# Reading a minibinder interface with a transposase-like protein

The target is a transposase-like protein.

Target sequence: MVKEYHTSSSVSILIYHLVWVTKYRNKALDHETRRMLDRKIREILEENSCKAEALTVMPNHVHLEVAMPPWMSVTVLIKKLKGTTARWLFKQKPELREQFYHHHLWSPSYFARTVGNCSEETIKHYVETQWERPYK

Starting minibinder: SKEIERKVAALTKEAKAAKTLDELYDAEDKLLDLVNETRGPDADLVAAAEDVVEAMIMEMEARENQ

Every structure and every effect on binding described here comes from computation rather than experiment.

## 1. V35A+E54L

The first template is the starting design. Its V35, on helix 2, packs against target K80 and shares a backbone hydrogen bond with it. Its E54, on helix 3, forms a salt bridge with target K79 and rests on P108. With V35A+E54L, predicted binding falls sharply. No reliable pose emerges, but trimming a packing side chain and removing a charge could both contribute.

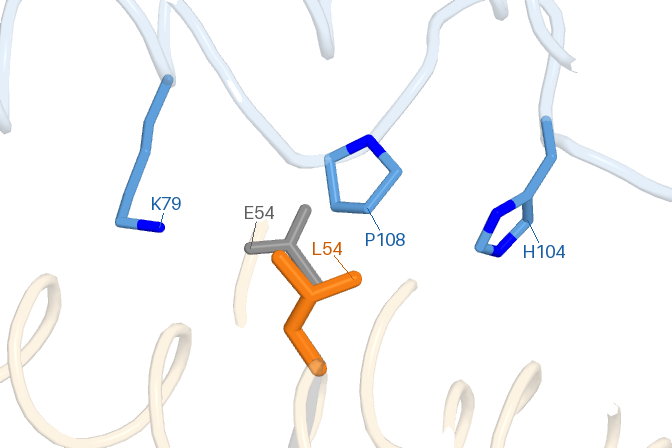
E54L laid onto the earlier pose near target K79, H104 and P108, with the old side chain gray, the new one orange and target residues blue. The close-ups each come from a single predicted structure, whose polar contacts are dashed; the text goes by what most predictions agree on, which may be fewer bonds.

## 2. L32I+R39W+D44E

Binder L32 grazes target K79, G83 and R87, loop residue R39 brushes target E47 and N48, and D44 hydrogen-bonds to target S73. As a variant of the template, this is predicted to be a weaker binder. Its placement is too uncertain to show which mutation is responsible.

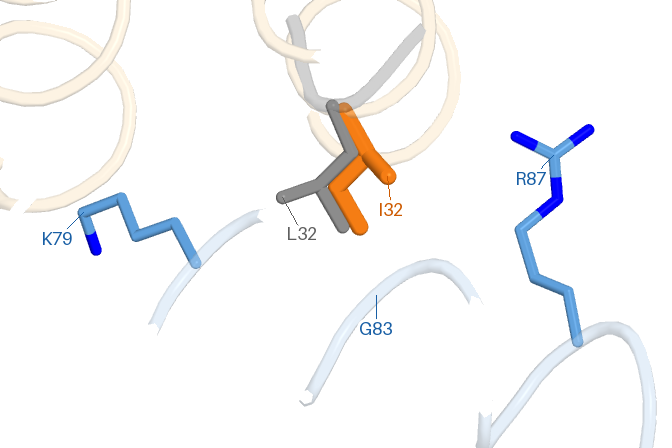
L32I beside target K79, G83 and R87.

## 3. E14Q+V35L+D51S

Binder E14, on helix 1, has no stable target contact. V35 lies against target K80, and D51 forms a salt bridge with K79. With these mutations in place, predicted binding is much stronger, and the variant becomes the template.

Q14 stays out of the interface. L35 packs against both target lysines, S51 hydrogen-bonds to K79, and binder L32 settles onto G83. Leucine's extra reach plausibly suits the hydrocarbon stems of the lysines, while serine may ease the crowding of acids around K79. Neither mutation is isolated, so the credit cannot be divided.

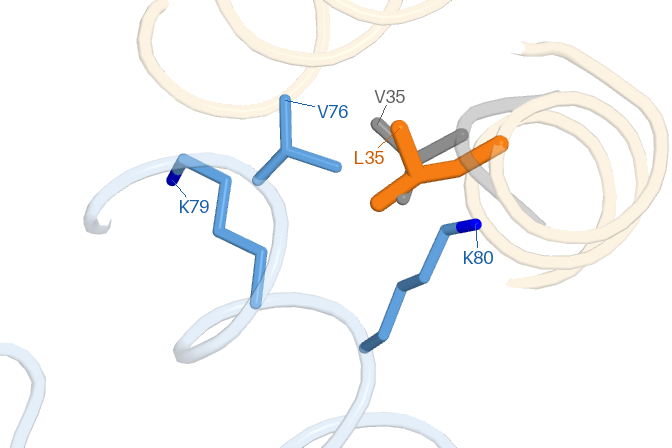
V35L beside target V76, K79 and K80.

## 4. E37A+M58Q

Binder E37 makes no lasting target contact, while M58, on helix 3, packs against target P108. The model suggests that the pair enhances recognition of the target, so both mutations join the template.

A37 remains uninvolved and Q58 still lies against P108. Glutamine may suit a partly exposed site, and alanine may steady helix 2, but the mutated residues' contacts do not explain the gain.

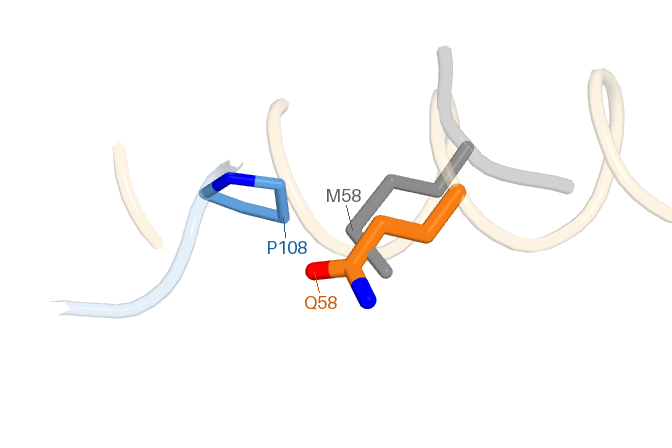
M58Q beside target P108.

## 5. N36D+T38S

Binder N36 hydrogen-bonds to target T84, and T38, in the following loop, just reaches K80. Carrying N36D+T38S, the binder is probably weaker than the template.

D36 keeps the T84 bond and adds a salt bridge to target R87, while S38 gains a backbone hydrogen bond with K80. However, binder D29 loses its bridge to R87, L32 its packing there, and D44 its bond to S73. The new acid may compete for an arginine that is already well engaged.

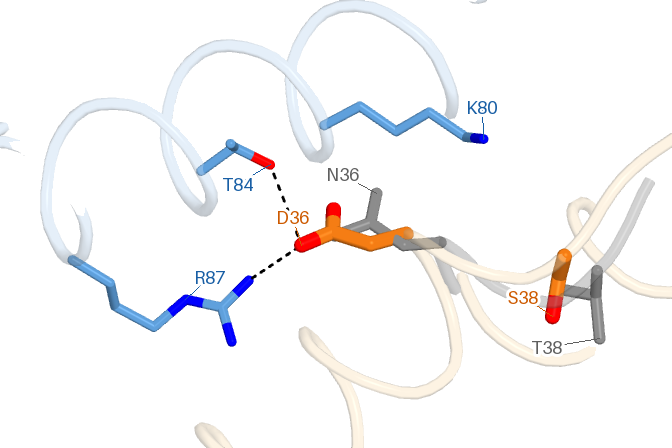
N36D+T38S near target K80, T84 and R87.

## 6. L21Q+L35I+R39K

Binder L21 skims target H103, L35 now packs against V76, K79 and K80, and R39 has no steady partner. In the calculation, this variant greatly underperforms the template.

Q21 hydrogen-bonds to target Y101 and packs on it, and binder Y25 moves from H103 toward Y101 and H102. K39 stays free. I35 keeps V76 and K79 but holds K80 only through a backbone bond, and binder D29 and L32 lose their grip on R87. Either isoleucine's shape or the rearrangement around Q21 could be costly.

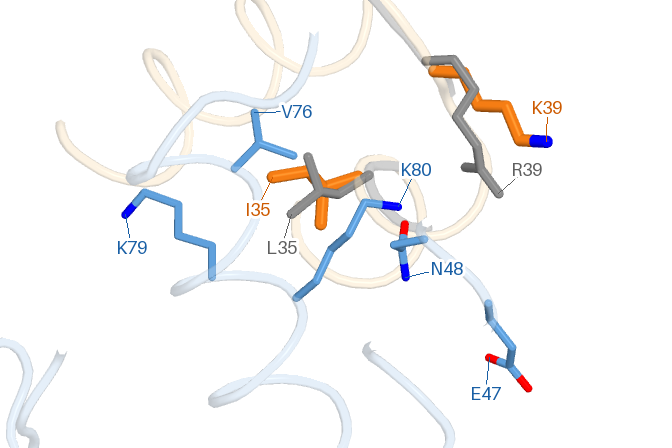
L35I+R39K with target E47, N48, V76, K79 and K80.

## 7. E50V+I57V

On binder helix 3, E50 both packs against target K79 and pairs with its charge, while I57 rests on H104. Predicted binding drops steeply with these two valines.

V50 preserves the packing but cannot form the salt bridge, and V57 hardly reaches H104. Binder E54 also leaves P108, and the D29 bridge to R87 opens. Both side chains are probably too short for their sites, with the missing charge a further cost.

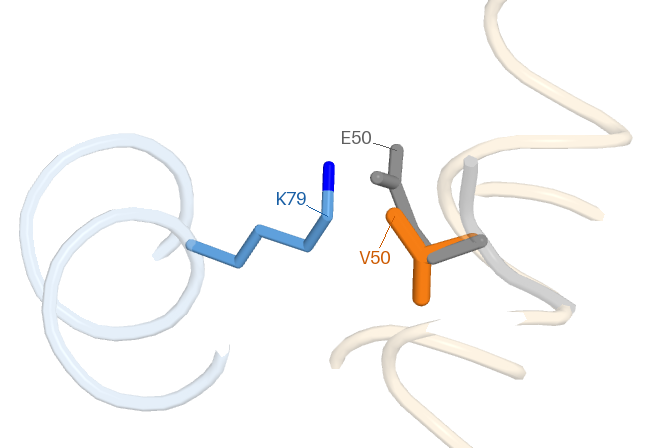
E50V beside target K79.

## 8. Y25F+E54V+E64D

Binder Y25 packs against target H103 and H104, E54 spans K79 and P108, and E64 lightly touches H103. This variant is predicted to be a far weaker binder than the template.

F25 lies against H102 and H104, D64 makes no steady contact, and V54 keeps P108 but loses the K79 salt bridge. Binder L32 and I57 also come away from R87 and H104, respectively. As in variant 1, the missing glutamate at 54 is a suspect.

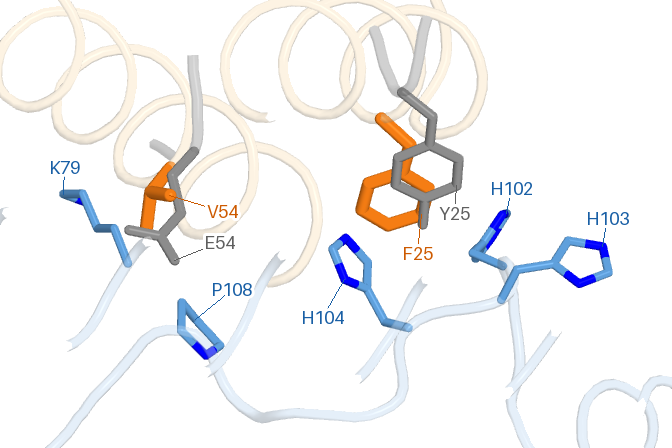
Y25F+E54V with target K79, H102, H103, H104 and P108.

## 9. E61D+E64N

Near the end of binder helix 3, E61 forms a salt bridge with target K23 and packs against H103, which E64 only brushes. With both shortened, modelled binding is weaker than for the template.

D61 scarcely reaches K23, N64 has no stable partner, and the binder's D29 bridge to R87 disappears. Aspartate keeps the charge but seems to lack the necessary length.

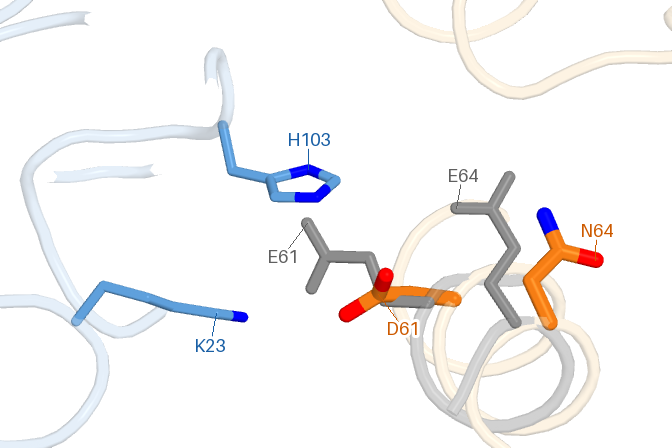
E61D+E64N near target K23 and H103.

## 10. L35N+E50D+S51Q

All three binder residues meet target K79: L35 by packing that extends to V76 and K80, E50 by packing and charge, and S51 by a hydrogen bond. The model suggests that the combination severely hinders recognition.

The pose shifts. N35 hydrogen-bonds to the V76 backbone and retains contact with both lysines, D50 keeps its salt bridge, and Q51 moves to target T75. Binder A47 and E54 lose their hold on K79. A polar group at 35 and extra bulk at 51 may both disturb the fit around this lysine.

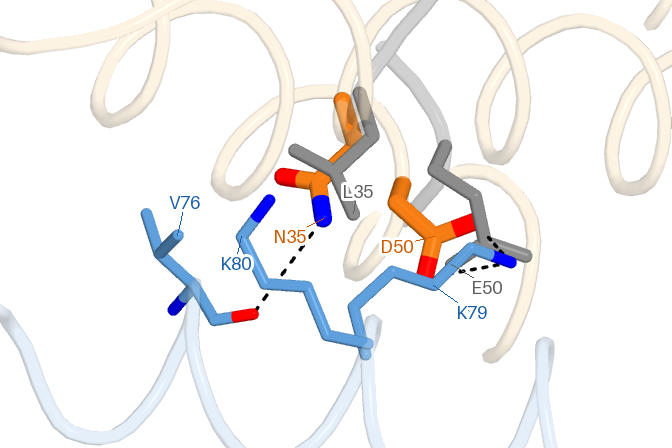
L35N+E50D near target V76, K79 and K80.

## 11. D29Y+R39A

Binder D29 lies against target R87 and forms a salt bridge with it, while R39 has no regular contact. Carrying D29Y+R39A, the binder is expected to be much weaker than the template.

Y29 instead hydrogen-bonds to the backbone of target H103, and A39 stays free. The pose shifts, bringing binder L21, D22 and Y25 to H102 and taking L32 off G83 and R87. Losing the acid probably loosens the anchoring of helix 2.

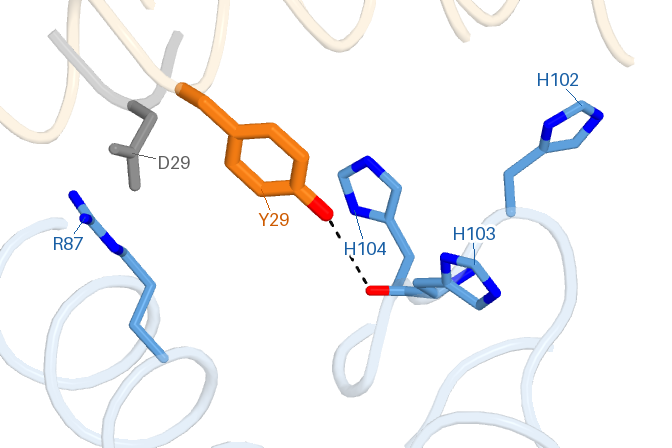
D29Y with target R87, H102, H103 and H104.

## 12. E28G+L35M

Binder E28 hydrogen-bonds to target H104, and L35 covers V76, K79 and K80. The variant falls far short of the template in predicted binding.

M35 reaches the same residues as leucine, whereas G28 touches nothing consistently. Binder E61 trades its K23 bridge for a hydrogen bond to H104, I57 leaves that histidine, and D29 loses its bridge to R87. Glycine, which removes a bonding group and tends to destabilize helices, is the likelier cause, though methionine cannot be cleared.

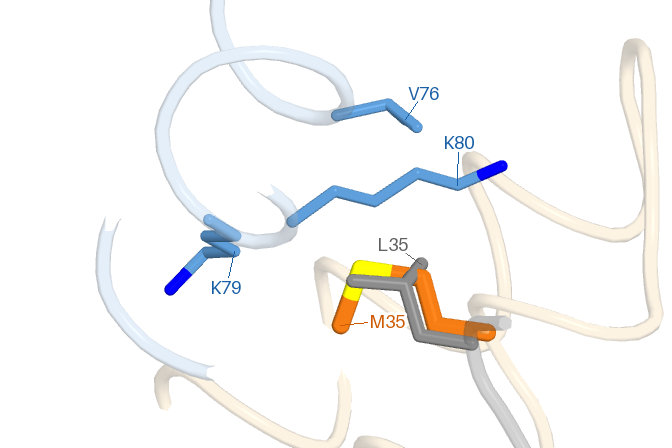
L35M beside target V76, K79 and K80.

## 13. D44V+E64K

Binder D44 hydrogen-bonds to target S73, and E64 sits at the fringe of H103. With D44V+E64K, predicted binding goes down.

V44 only grazes S73 and V76, and K64 finds no partner. Binder D29 and L32 also lose their R87 interactions. Valine cannot replace the hydrogen bond, and both mutations remove negative charge from a binder facing a basic surface, which may add to the loss.

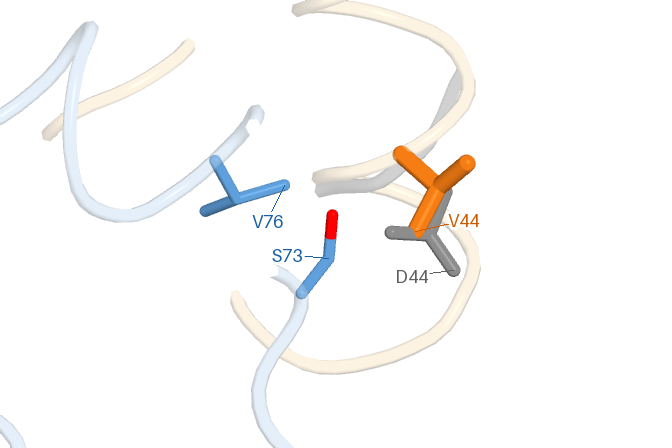
D44V near target S73 and V76.

## 14. D44N+E50F

Here the mutations replace binder D44, bonded to target S73, and E50, packed and paired with K79. The result is predicted to be a much weaker binder than the template.

N44 preserves the S73 bond. F50 packs against K79 without a salt bridge, and binder E54 slips off P108. Together with variant 7, this suggests that packing alone is insufficient at 50, although the charge lost at 44 may also count.

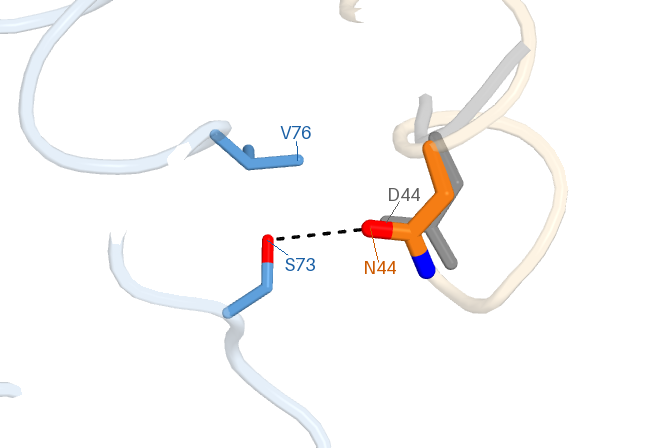
D44N near target S73 and V76.

## 15. D29S+E54Q+E64K

Binder D29 and E54 form salt bridges with target R87 and K79, respectively, and E64 is marginally in touch with H103. With all three replaced, computed binding is far weaker.

S29 hardly meets R87, Q54 keeps only the P108 packing, and K64 is unengaged. Binder E28 loses H104, and L32 lifts off G83 and R87. Glutamine nearly matches glutamate in shape, so charge seems to matter at 54, though the losses on helix 2 confound the comparison.

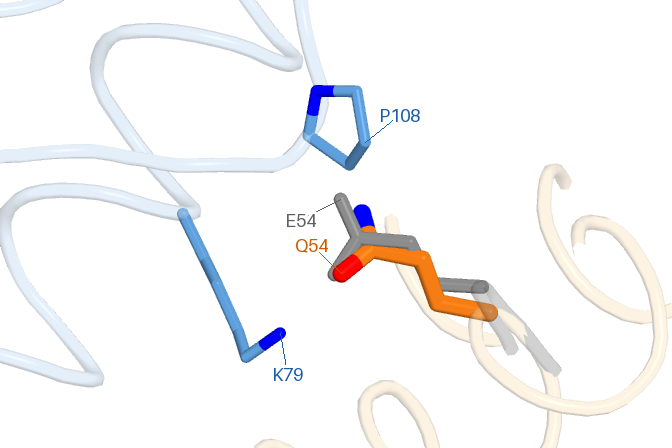
E54Q near target K79 and P108.

## 16. N36M+S51A+E61A

Binder N36 and S51 hydrogen-bond to target T84 and K79, respectively, while E61 engages K23 and H103. The model suggests that these mutations strongly impair recognition. It finds no dependable pose, plausibly because polar groups disappear from widely separated parts of the interface at once.

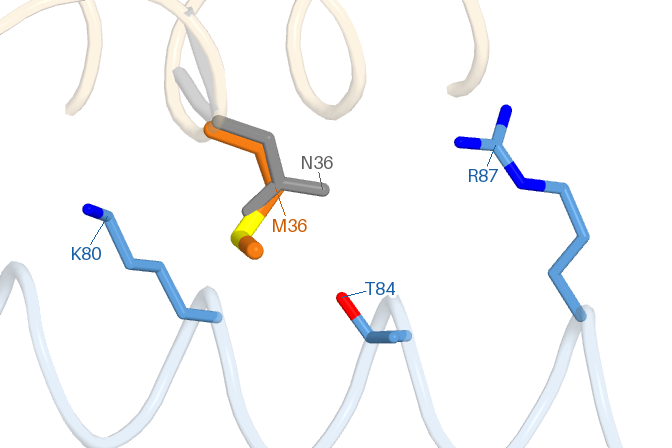
N36M laid onto the earlier pose near target K80, T84 and R87.

## 17. D29N+Q58F+E61H

Binder D29 pairs with target R87, Q58 rests on P108, and E61 pairs with K23. Carrying these mutations, the binder is probably far weaker than the template. No convincing pose is available to inspect. Neither asparagine nor histidine supplies the lost negative charge, and phenylalanine may be too bulky beside the proline.

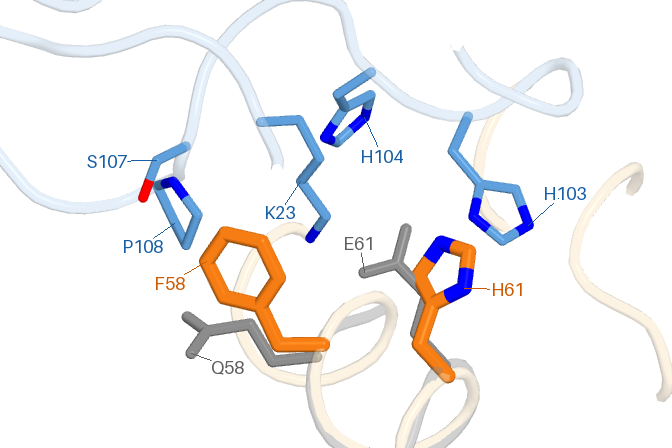
E61H+Q58F laid onto the earlier pose near target K23, H103, H104, S107 and P108.

## 18. A27V+N36D+V52D

Binder A27 and V52 have no steady target contacts, and N36 hydrogen-bonds to target T84. This variant underperforms the template in the prediction.

V27 and D52 remain outside the interface. As in variant 5, D36 keeps T84 and bridges to R87, while binder D29 and L32 lose their interactions with that arginine. The repeat supports competition for R87, although these contacts also lapse after unrelated mutations, and V27 or D52 could strain the binder's fold.

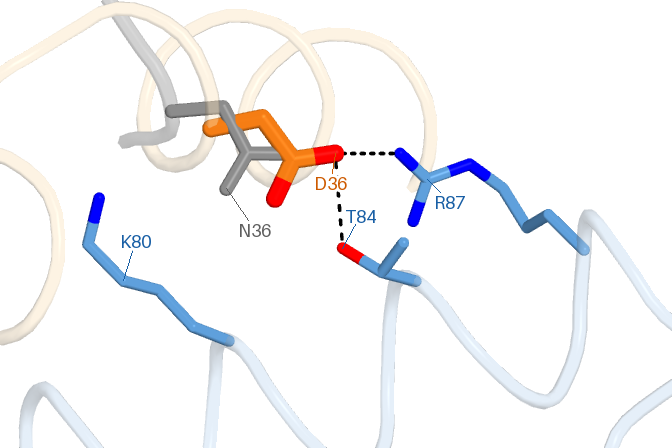
N36D near target K80, T84 and R87.

## 19. L35D+E50R+E61K

Binder L35 packs against target V76, K79 and K80, while E50 and E61 pair with K79 and K23, respectively. Predicted binding collapses with this combination, and no trustworthy pose remains. Both charge reversals would face lysines, and aspartate would remove a hydrophobic contact, so any of the three could be damaging.

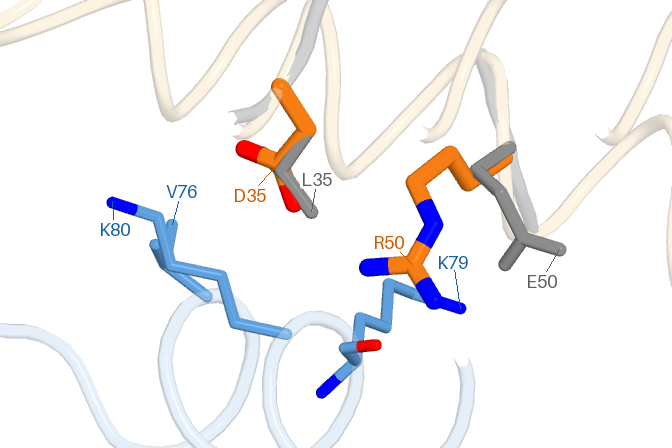
L35D+E50R laid onto the earlier pose near target V76, K79 and K80.

## The final design

The best design is variant 4, which adds E14Q+V35L+E37A+D51S+M58Q to the start. It has a confidently modelled interface and is predicted to bind much more strongly than the starting design.

Final sequence: SKEIERKVAALTKQAKAAKTLDELYDAEDKLLDLLNATRGPDADLVAAAESVVEAMIQEMEARENQ

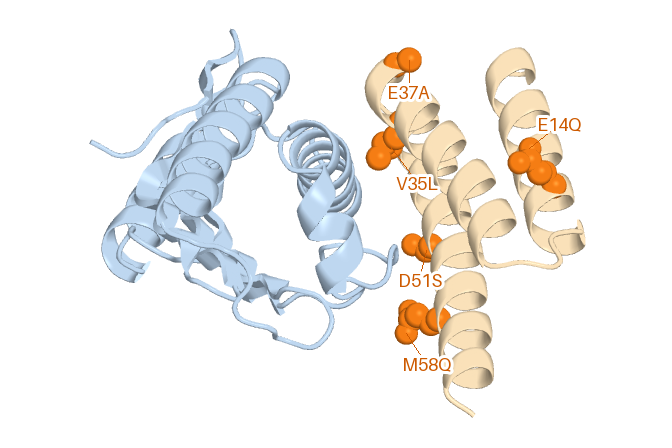
The final complex, with the target pale blue, the binder pale orange and side chains that differ from the start as orange spheres.

## What this target wants

The predictions favor acids placed along binder helices 2 and 3 to meet the target's basic residues: D29 and D33 for R87, E50 and E54 for K79, and the long E61 for K23. Among them, they favor leucine at 35 against target V76, K79 and K80, leucine at 32 over G83 and R87, and a small serine at 51 bonding to K79. Small A43 and A47 sit close against V76.

Around this core, the favored design uses Y25, E28 and I57 to hold the target's histidine loop, Q58 to cover P108, and N36 and D44 to hydrogen-bond with T84 and S73.

The predictions argue against neutralizing or reversing the paired acids, shortening side chains that only just reach, and putting polar groups at 35. More negative charge is not automatically favored either: the best design gives up D51, and both variants that add D36 beside R87 fare worse. Because every variant combines mutations, these preferences are inferences from the overall pattern.